# Nanobody substitutions at a helical face of a SiaC family protein

## The starting design

The starting design was a nanobody set against a largely helical face of its target, a SiaC family regulatory phosphoprotein domain-containing protein from the Bacteroidota/Chlorobiota group. All structures and binding outcomes described here were computed by a model, and none was measured experimentally.

Target sequence: MEDLIIRGEKKTYFTPDVNFSASTGICTISGESYQEETFEFFNRLIAWLEEYIVKIRKPIEMNYKLTYFNTSSARAIQEMVIMLKKYKDQGGNVTINWYYVDEEDSTYEEAEDMQAQVGIRFNMIKMEGND

Starting nanobody: QVQLVESGGGSVQAGGSLRLSCVASGDTLFIRIMGWFRQAPGKEREGVAALSVSLGLTYYADSVKGRFTVSLDNAKNTVYLQMNSLKPEDTALYYCAADRAVFTDQLDPKSYGYWGQGTQVTVSA

In silico complex, binder last:
């Protein structure tokens, strides 16, 4: 299967940058997500993860480096986390790294809520102040 | 939540055909897999067929391969099971199931989170 590489847009709508590596299982989504077509965008990411889980079945390292995301994006991200938890429960090797700038950020609070609701722990990684 | 409603069950003689339907409703946007399962009296529930919604991949139990076909009408949130060349051993309560994730075994009932109430299929000799 091919890598998933998407360059984010920053016009009327913001879509994040995506780099999912089929050879390493290292997956990164970064930037901001504020968009009208949320399902269409995130379905590409979720479908890539489905194919990786079904066909490759190697370790996944998911890196969330999001500075902002709206409610519909949060829902789609939670669906990604649910899929990763199920893979882990079935014997898959899954690491989820959640990068944040400040514990008062809404993205930090969303990550804490997702961990509790889904039942999987993230590595919460504080970014340096020179980001 | 997701609700699943099966229909199309009934009685048929061996060699006949039936088409089961399962309509999904509610929060269906992130359903990733839909499947058909069956349970005969005194037996455990077993996987029959499944379909990955986004990948379009289909999975069949060996006992039904070549006779049964699973398909999806995404616009209607409906999965079908076309059952041809039916045998008495296909007699069972047939369940529709769905989930928001994919699995290592797509025919394992323990992996599915959403279930219908079932529709009876009876195949007489």
């Amino acid at each position: 299967m091919e890598d998933l590489i998407i360059r984010g847009e920053k016009k009327t709508y913001f879509t994040p940058d995506v780099n999912f590596s089929a050879s390493t299982g290292i997956c990164t989504i970064s930037g901001e997500s504020y968009q009208e077509e949320t399902f269409e965008f995130f379905n590409r990411l979720i479908a890539w993860l489905e194919e990786y889980i079904v066909k490759i079945r190697k370790p996944i390292e998911m890196n969330y480096k999001l500075t902002y995301f709206n409610t519909s994006s949060a829902r789609a991200i939670q669906e990604m986390v649910i899929m990763l938890k199920k893979y882990k429960d079935q014997g898959g090797n899954v690491t989820i790294n959640w990068y944040y700038v400040d514990e008062e950020d809404s993205t930090y609070e969303e990550a804490e809520d997702m961990q509790a609701q889904v039942g999987i722990r993230f590595n919460m990684i504080k970014m340096e102040g020179n980001d | 939540q997701v609700q699943l409603v099966e229909s199309g069950g009934g009685s048929v003689q061996a060699g006949g055909s039936l088409r089961l339907s399962c309509v999904a409703s509610g929060d269906t946007l992130f359903i990733r897999i839909m499947g058909w399962f069956r349970q005969a009296p005194g037996k455990e529930r077993e996987g029959v067929a499944a379909l990955s919604v986004s990948l379009g991949l289909t999975y069949y139990a060996d006992s039904v391969k070549g006779r049964f076909t699973v398909s999806l009408d995404n616009a209607k949130n409906t999965v079908y099971l076309q059952m041809n060349s039916l045998k008495p051993e296909d007699t069972a309560l047939y369940y529709c199931a769905a989930d928001r994730a994919v699995f290592t075994d797509q025919l394992d009932p323990k992996s599915y989170g959403y279930w219908g109430q079932g529709t009876q299929v009876t195949v007489s000799a």

Residues are numbered sequentially along each chain, not by an antibody scheme. CDR1 lay across the target's Phe39, Ile46 and Arg75, while CDR2 met its acidic Glu50 and Glu51. CDR3 stretched from the target's Val54 to its Glu79, Lys86 and Gln90.

Each round altered the best design so far and was compared with it. Substituted residues always belong to the binder, and the partners they touch belong to the target.

## Around the target's Glu50 and Lys86

Round 1 changed Ser54, a CDR2 residue hydrogen-bonded to Glu50, to Asn. The modelled interaction stayed about the same, and the substitution was not kept. The longer amide bonded to both Asn43 and Glu50, but the binder's Phe30 lost touch with Ile46 and Ala76, perhaps cancelling the gain.

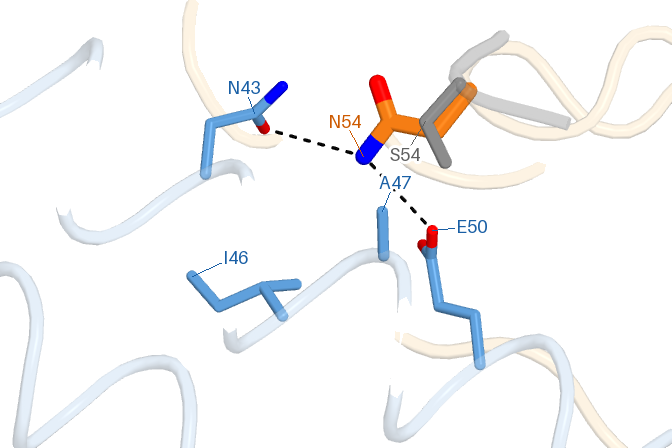
Ser54 to Asn, with the old side chain in gray, the new in orange, and the target's Asn43, Ile46, Ala47 and Glu50 in blue. Each close-up shows one of several predicted models, with close polar atoms joined by dashes; the text goes by what most predictions agree on, which may be fewer bonds.

In round 2, the neighbouring Leu55, which rested against Glu50 and Glu51, became Met. The modelled interaction grew much weaker, and the binder could no longer be placed reliably. Methionine is also hydrophobic, so the branched shape of leucine may have been what mattered.

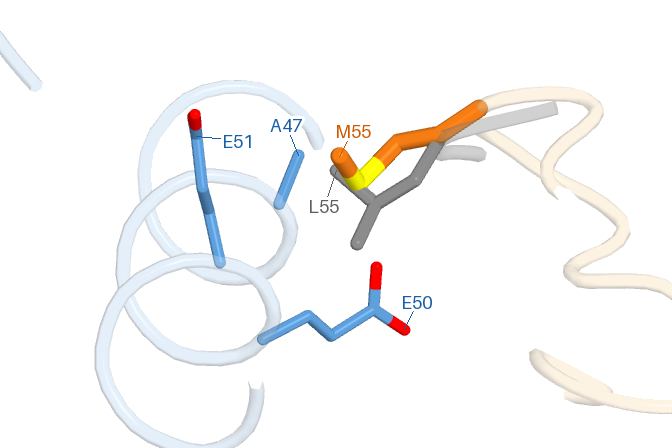
Leu55 to Met, laid onto the earlier design's pose, near the target's Ala47, Glu50 and Glu51.

Round 3 substituted Arg32 to Asn in CDR1. The arginine had formed a salt bridge with Glu50, hydrogen-bonded to Asn43 and lain along Ile46 and Met83. A large weakening of the modelled interaction followed, with no dependable pose. A short, neutral amide probably could not span these polar and nonpolar partners.

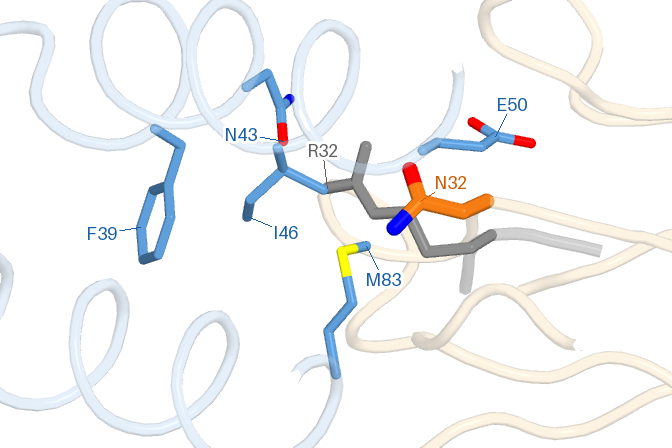
Arg32 to Asn, with the target's Phe39, Asn43, Ile46, Glu50 and Met83.

Round 4 combined Ser54 to Asn, again beside Glu50, with Gly113 to Asp, at a CDR3 position that had no steady partner. The modelled interaction became stronger, and both were carried forward. Asn54 bonded as in round 1, Asp113 formed a salt bridge with Lys86, and the binder's Leu55 reached the target's Val54. Since Asn54 alone had made little difference, the added charge pair was the likely source of the gain.

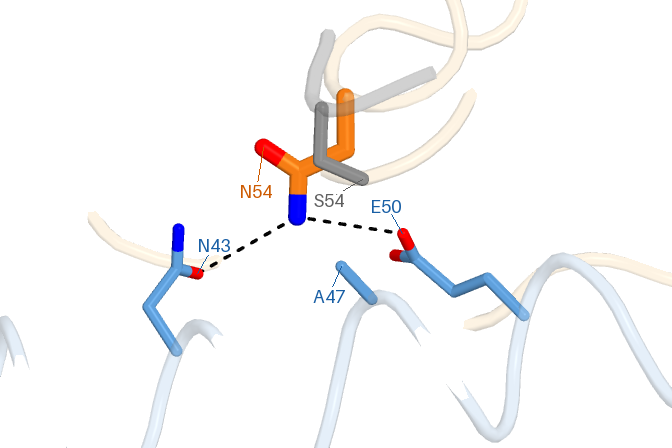
Ser54 to Asn, with the target's Asn43, Ala47 and Glu50.

## CDR1 and the CDR3 contacts near the target's Gln90

Round 5 changed Leu29 to Phe, Ala101 to Val and Asp105 to Gly. Leu29 had touched Phe39, Ala101 had touched Met83 and Lys86, and Asp105 had no regular contact. The modelled interaction was essentially unchanged, so none was retained. Phe29 spread onto Ile46, Ala76 and Glu79, and Val101 reached Glu50. However, the binder's Arg32 lost its salt bridge and its Phe30 left Phe39, suggesting an exchange of contacts with no net benefit.

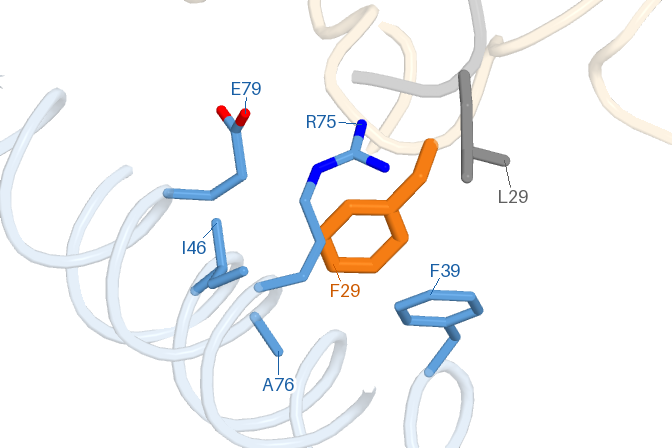
Leu29 to Phe, with the target's Phe39, Ile46, Arg75, Ala76 and Glu79.

Round 6 took Arg32 to Glu, reversing the charge paired with Glu50, and Phe103 to Leu, where the ring had leaned on Gln90. This pair weakened the modelled interaction. Glu32 still touched Ile46 and Met83 but put a negative charge near Glu50, while Leu103 settled against the target's Ile53, Met83, Lys86 and Tyr87. Repulsion was a plausible cost, although either substitution could have been responsible.

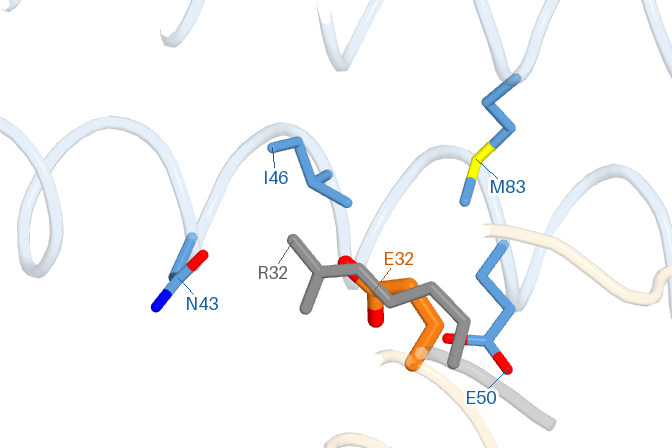
Arg32 to Glu, with the target's Asn43, Ile46, Glu50 and Met83.

Round 7 substituted Ser111 to Asn in CDR3. The serine had hydrogen-bonded to Gln90 and shared a backbone hydrogen bond with Lys86. The modelled interaction strengthened, and this became the best design so far. Asn111 only grazed those two residues, so its contacts did not explain the improvement.

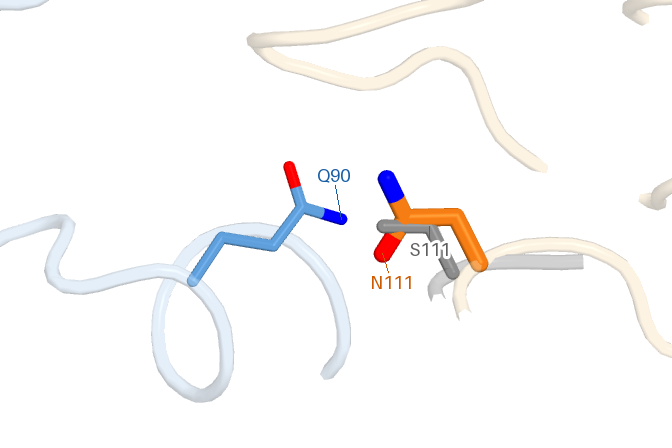
Ser111 to Asn, beside the target's Gln90.

In round 8, Phe103 to Leu was made alone, again removing the ring beside Gln90. The modelled interaction came out weaker. Leucine found the same patch as before and added a backbone hydrogen bond with the target's Arg57, but the binder's Arg32 lost its salt bridge and its Asn54 lost a hydrogen bond, both to Glu50. The local gain seemed to come at the expense of that polar network. It also meant that Glu32 need not have caused the decline in round 6.

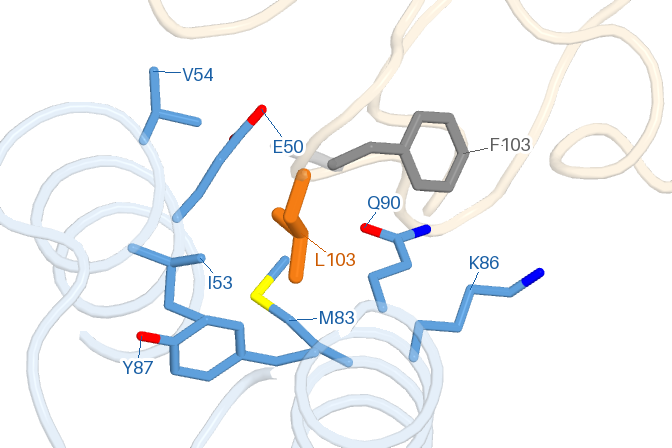
Phe103 to Leu, with the target's Glu50, Ile53, Val54, Met83, Lys86, Tyr87 and Gln90.

Round 9 changed Leu29 to Ile beside Phe39, Thr104 to Ala, and Asn111 to Arg at the fringe of Lys86 and Gln90. By then, Thr104 lay against Arg57 and Tyr87, with backbone hydrogen bonds to Arg57 and Gln90 and a further bond to Gln90. The modelled interaction was far weaker. Ile29 kept Phe39 and Arg111 touched Gln90, but Ala104 retained only its contact with Arg57. Losing threonine's hydrogen bonds may have contributed, though the substitutions were not separated.

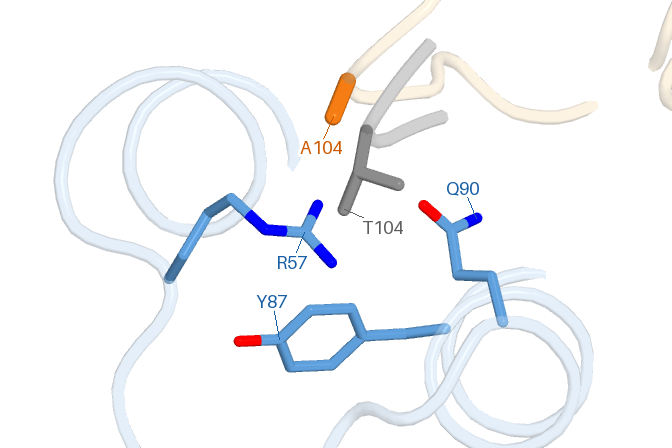
Thr104 to Ala, with the target's Arg57, Tyr87 and Gln90.

Round 10 brought together Phe30 to Leu, Asp99 to Glu and Arg100 to Ala. Phe30 had covered Phe39, Arg75, Ala76 and Glu79, while Asp99 and Arg100 had formed salt bridges with Lys86 and Glu79, respectively. The modelled interaction weakened sharply, leaving no trustworthy placement. A smaller hydrophobic surface, a lengthened acid and a missing positive charge were all possible causes.

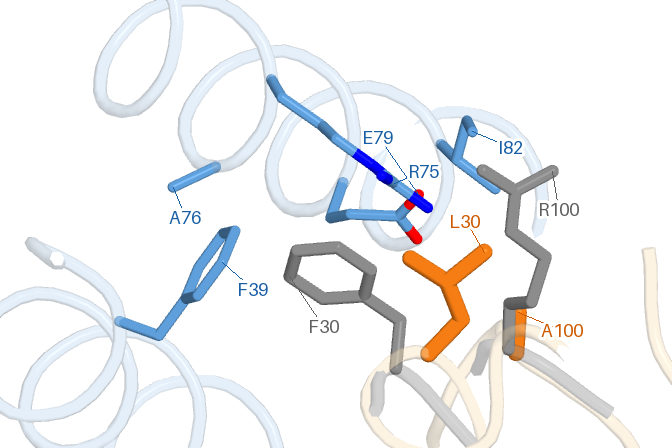
Phe30 to Leu and Arg100 to Ala, laid onto the earlier design's pose, with the target's Phe39, Arg75, Ala76, Glu79 and Ile82.

Round 11 changed Arg100 to Tyr opposite Glu79, and Thr104 to Tyr among Arg57, Tyr87 and Gln90. The result was a weaker modelled interaction. Tyr100 lay against Glu79 and Ile82, and Tyr104 kept its neighbours but, of its hydrogen bonds, only the backbone one with Gln90. The binder's Arg32 also lost its salt bridge. Aromatic contact apparently did not make up for the lost polar pairings.

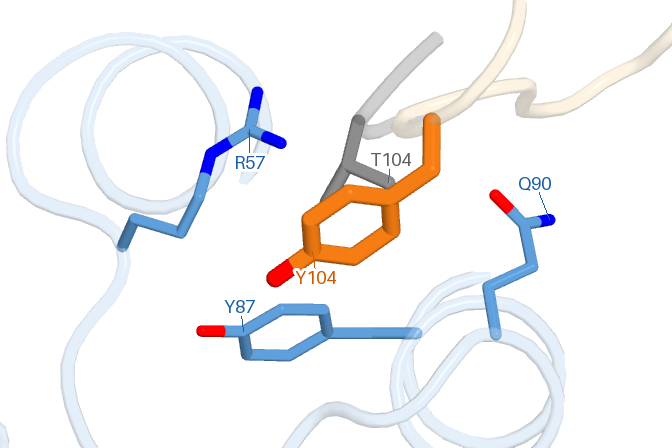
Thr104 to Tyr, with the target's Arg57, Tyr87 and Gln90.

## The surface from the target's Phe39 to its Val54

Round 12 changed Leu29 to Phe beside Phe39, along with Ser52 to Leu and Val53 to Ile, two CDR2 positions without steady contacts. The modelled interaction grew stronger, and all three were kept. Phe29 now touched Phe39 and Asn43, Leu52 met the target's Val54, and the binder's Ile53 remained without a partner. Added hydrophobic coverage probably helped, but no single substitution could be credited.

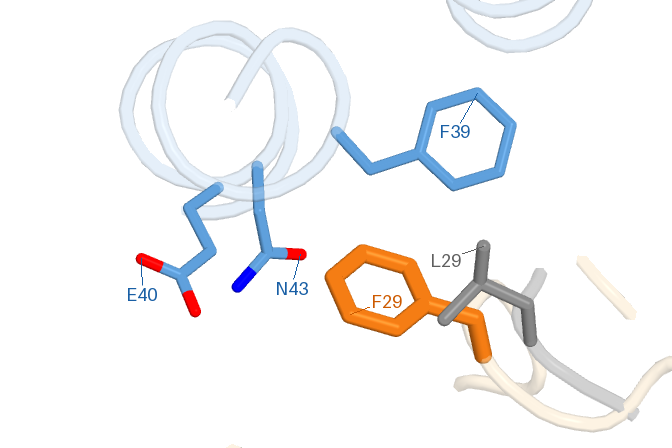
Leu29 to Phe, with the target's Phe39, Glu40 and Asn43.

Round 13 substituted Leu52 to Trp and Ala101 to Trp, where the old side chains had touched Val54 and Lys86, respectively. The modelled interaction became weaker. Both rings reached Glu50, and Trp101 also met Ile46 and Met83, but the nanobody shifted. Its Phe29 and Phe30 left Phe39, and its Asp27 lost a salt bridge with Arg75. The added bulk seemed to have displaced CDR1.

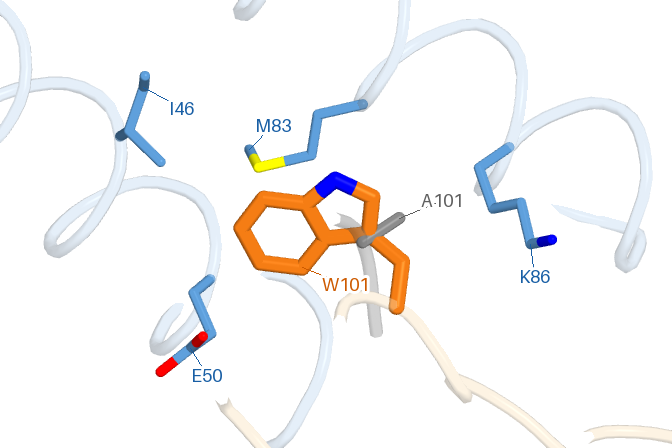
Ala101 to Trp, with the target's Ile46, Glu50, Met83 and Lys86.

Round 14 changed Phe30 to Tyr, Leu55 to Pro and Phe103 to Trp. Phe30 had touched Phe39, Ile46, Arg75, Ala76 and Glu79; Leu55 had touched Glu50, Glu51 and Val54; and Phe103 had touched Gln90. The modelled interaction was much weaker, and the pose became uncertain. Proline may have distorted CDR2, or the larger aromatics may have fitted poorly.

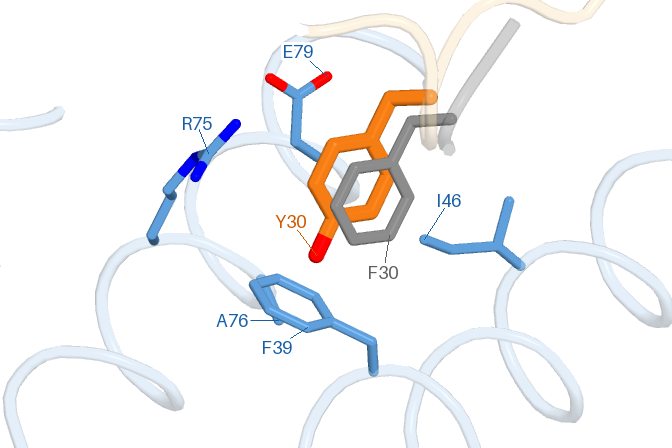
Phe30 to Tyr, with the target's Phe39, Ile46, Arg75, Ala76 and Glu79.

Round 15 paired Arg32 to Lys with Asp113 to Asn, altering residues that had formed salt bridges with Glu50 and Lys86, respectively. Together they greatly weakened the modelled interaction. Lys32 touched Ile46 and Glu50 without the salt bridge or the bond to Asn43, and neutral Asn113 scarcely reached Lys86. Both losses plausibly mattered, and positive charge alone had not reproduced the contacts of arginine's broad guanidinium group.

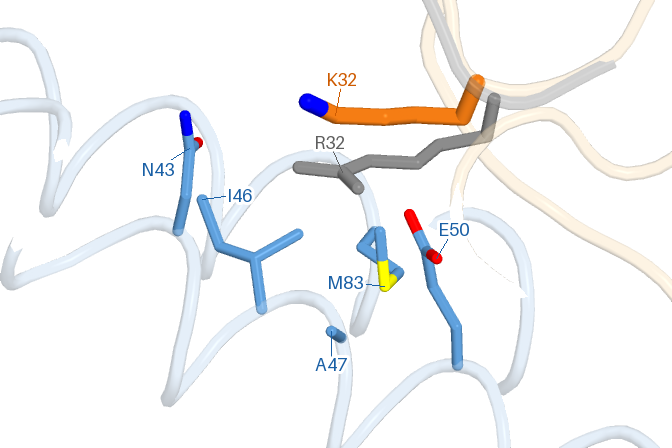
Arg32 to Lys, with the target's Asn43, Ile46, Ala47, Glu50 and Met83.

In round 16, Phe30 to Tyr, in the patch around Phe39 and Ala76, accompanied Leu55 to Lys, beside Glu50, Glu51 and Val54. The modelled interaction became far weaker. Tyr30 kept all the phenylalanine's partners, whereas Lys55 gained a salt bridge with Glu51 but left Glu50 and Val54. The binder's Leu52 also lost Val54. This pointed to lost CDR2 packing, although a cost from the tyrosine hydroxyl could not be excluded.

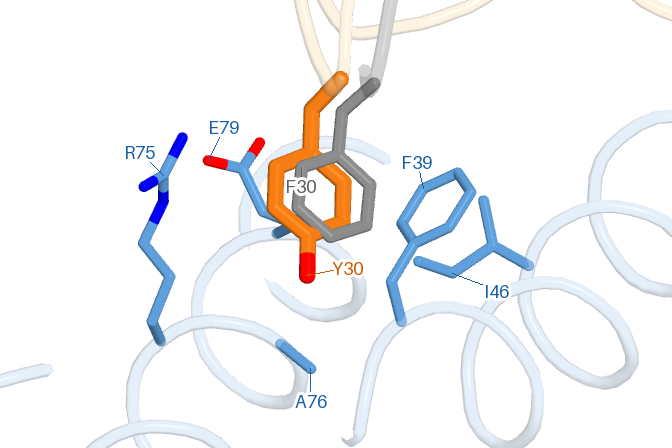
Phe30 to Tyr, shown among the target's Phe39, Ile46, Arg75, Ala76 and Glu79.

Round 17 changed Asp27 to Arg and Arg32 to Pro, at the CDR1 positions paired with Arg75 and Glu50, respectively. The modelled interaction weakened. Arg27 found no steady partner, and Pro32 touched Glu50 and Met83 without any polar bond. The loss of both salt bridges offered a likely explanation.

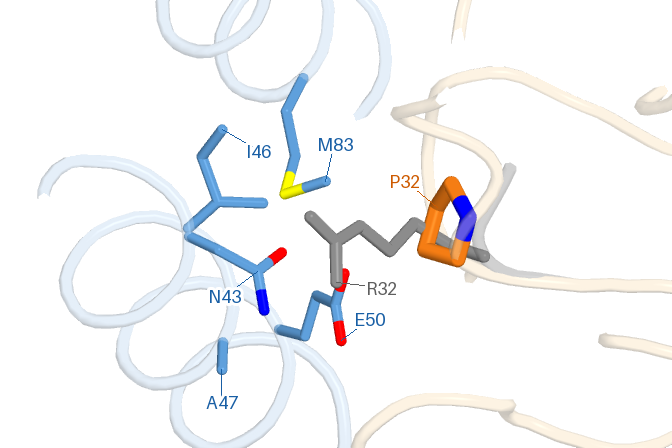
Arg32 to Pro, with the target's Asn43, Ile46, Ala47, Glu50 and Met83.

Round 18 substituted Leu55 to Gly, removing the side chain that lay across Glu50, Glu51 and Val54. The modelled interaction ended up much weaker. Glycine made no lasting contact, and the binder's Leu52 again lost the target's Val54. As the other variants at this position had suggested, leucine's shape appeared to seat CDR2 against the helix.

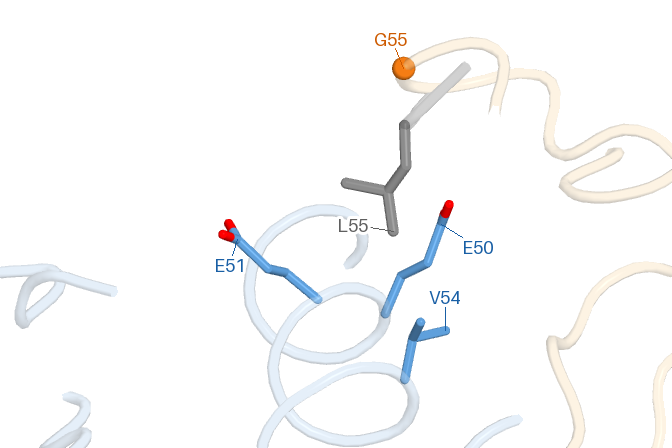
Leu55 to Gly, with the target's Glu50, Glu51 and Val54.

## What the target wants from a binder

The best design overall came from round 12. It carried Phe29, Leu52, Ile53, Asn54, Asn111 and Asp113. Its modelled interaction was far stronger than that of the starting design, and its interface was predicted with confidence.

Final nanobody: QVQLVESGGGSVQAGGSLRLSCVASGDTFFIRIMGWFRQAPGKEREGVAALLINLGLTYYADSVKGRFTVSLDNAKNTVYLQMNSLKPEDTALYYCAADRAVFTDQLDPKNYDYWGQGTQVTVSA

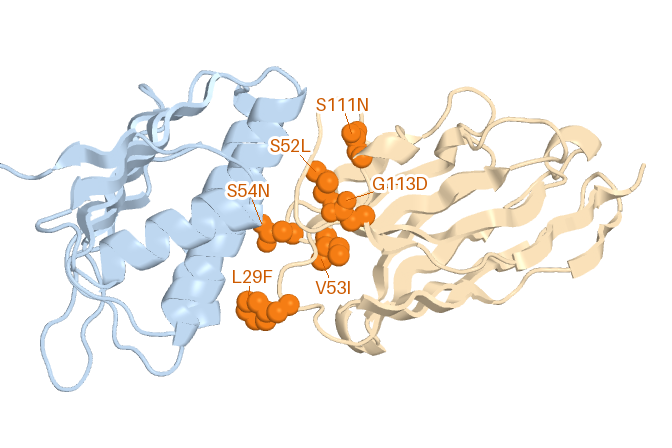
The final complex, with the target in pale blue, the binder in pale orange and side chains that differ from the start as orange spheres.

The predictions favored hydrophobic packing framed by complementary charges. The clearest preferences, each shown by a lone substitution, were for the binder's Arg32 reaching Glu50 and Asn43, its Leu55 covering Glu50, Glu51 and Val54, and its Phe103 beside Gln90. An acid at binder position 113, facing Lys86, was also well supported. Asn111 was favored over serine for reasons the contacts did not reveal.

Other preferences rested on combined substitutions or on the modelled structure and were less certain. On the binder, they included aromatic rings at 29 and 30 over Phe39, aliphatic side chains at 52 and 102 against Val54, a small residue at 101, and threonine at 104 near Gln90. The remaining salt bridges joined the binder's Asp27, Asp99 and Arg100 to the target's Arg75, Lys86 and Glu79, respectively.

The predictions argued against replacing the binder's Leu55 or Arg32, even with similar residues, against giving up established salt bridges, and against placing tryptophan at both 52 and 101. Extra contacts at one position tended not to help when they loosened the hold on the target's Glu50 or Phe39.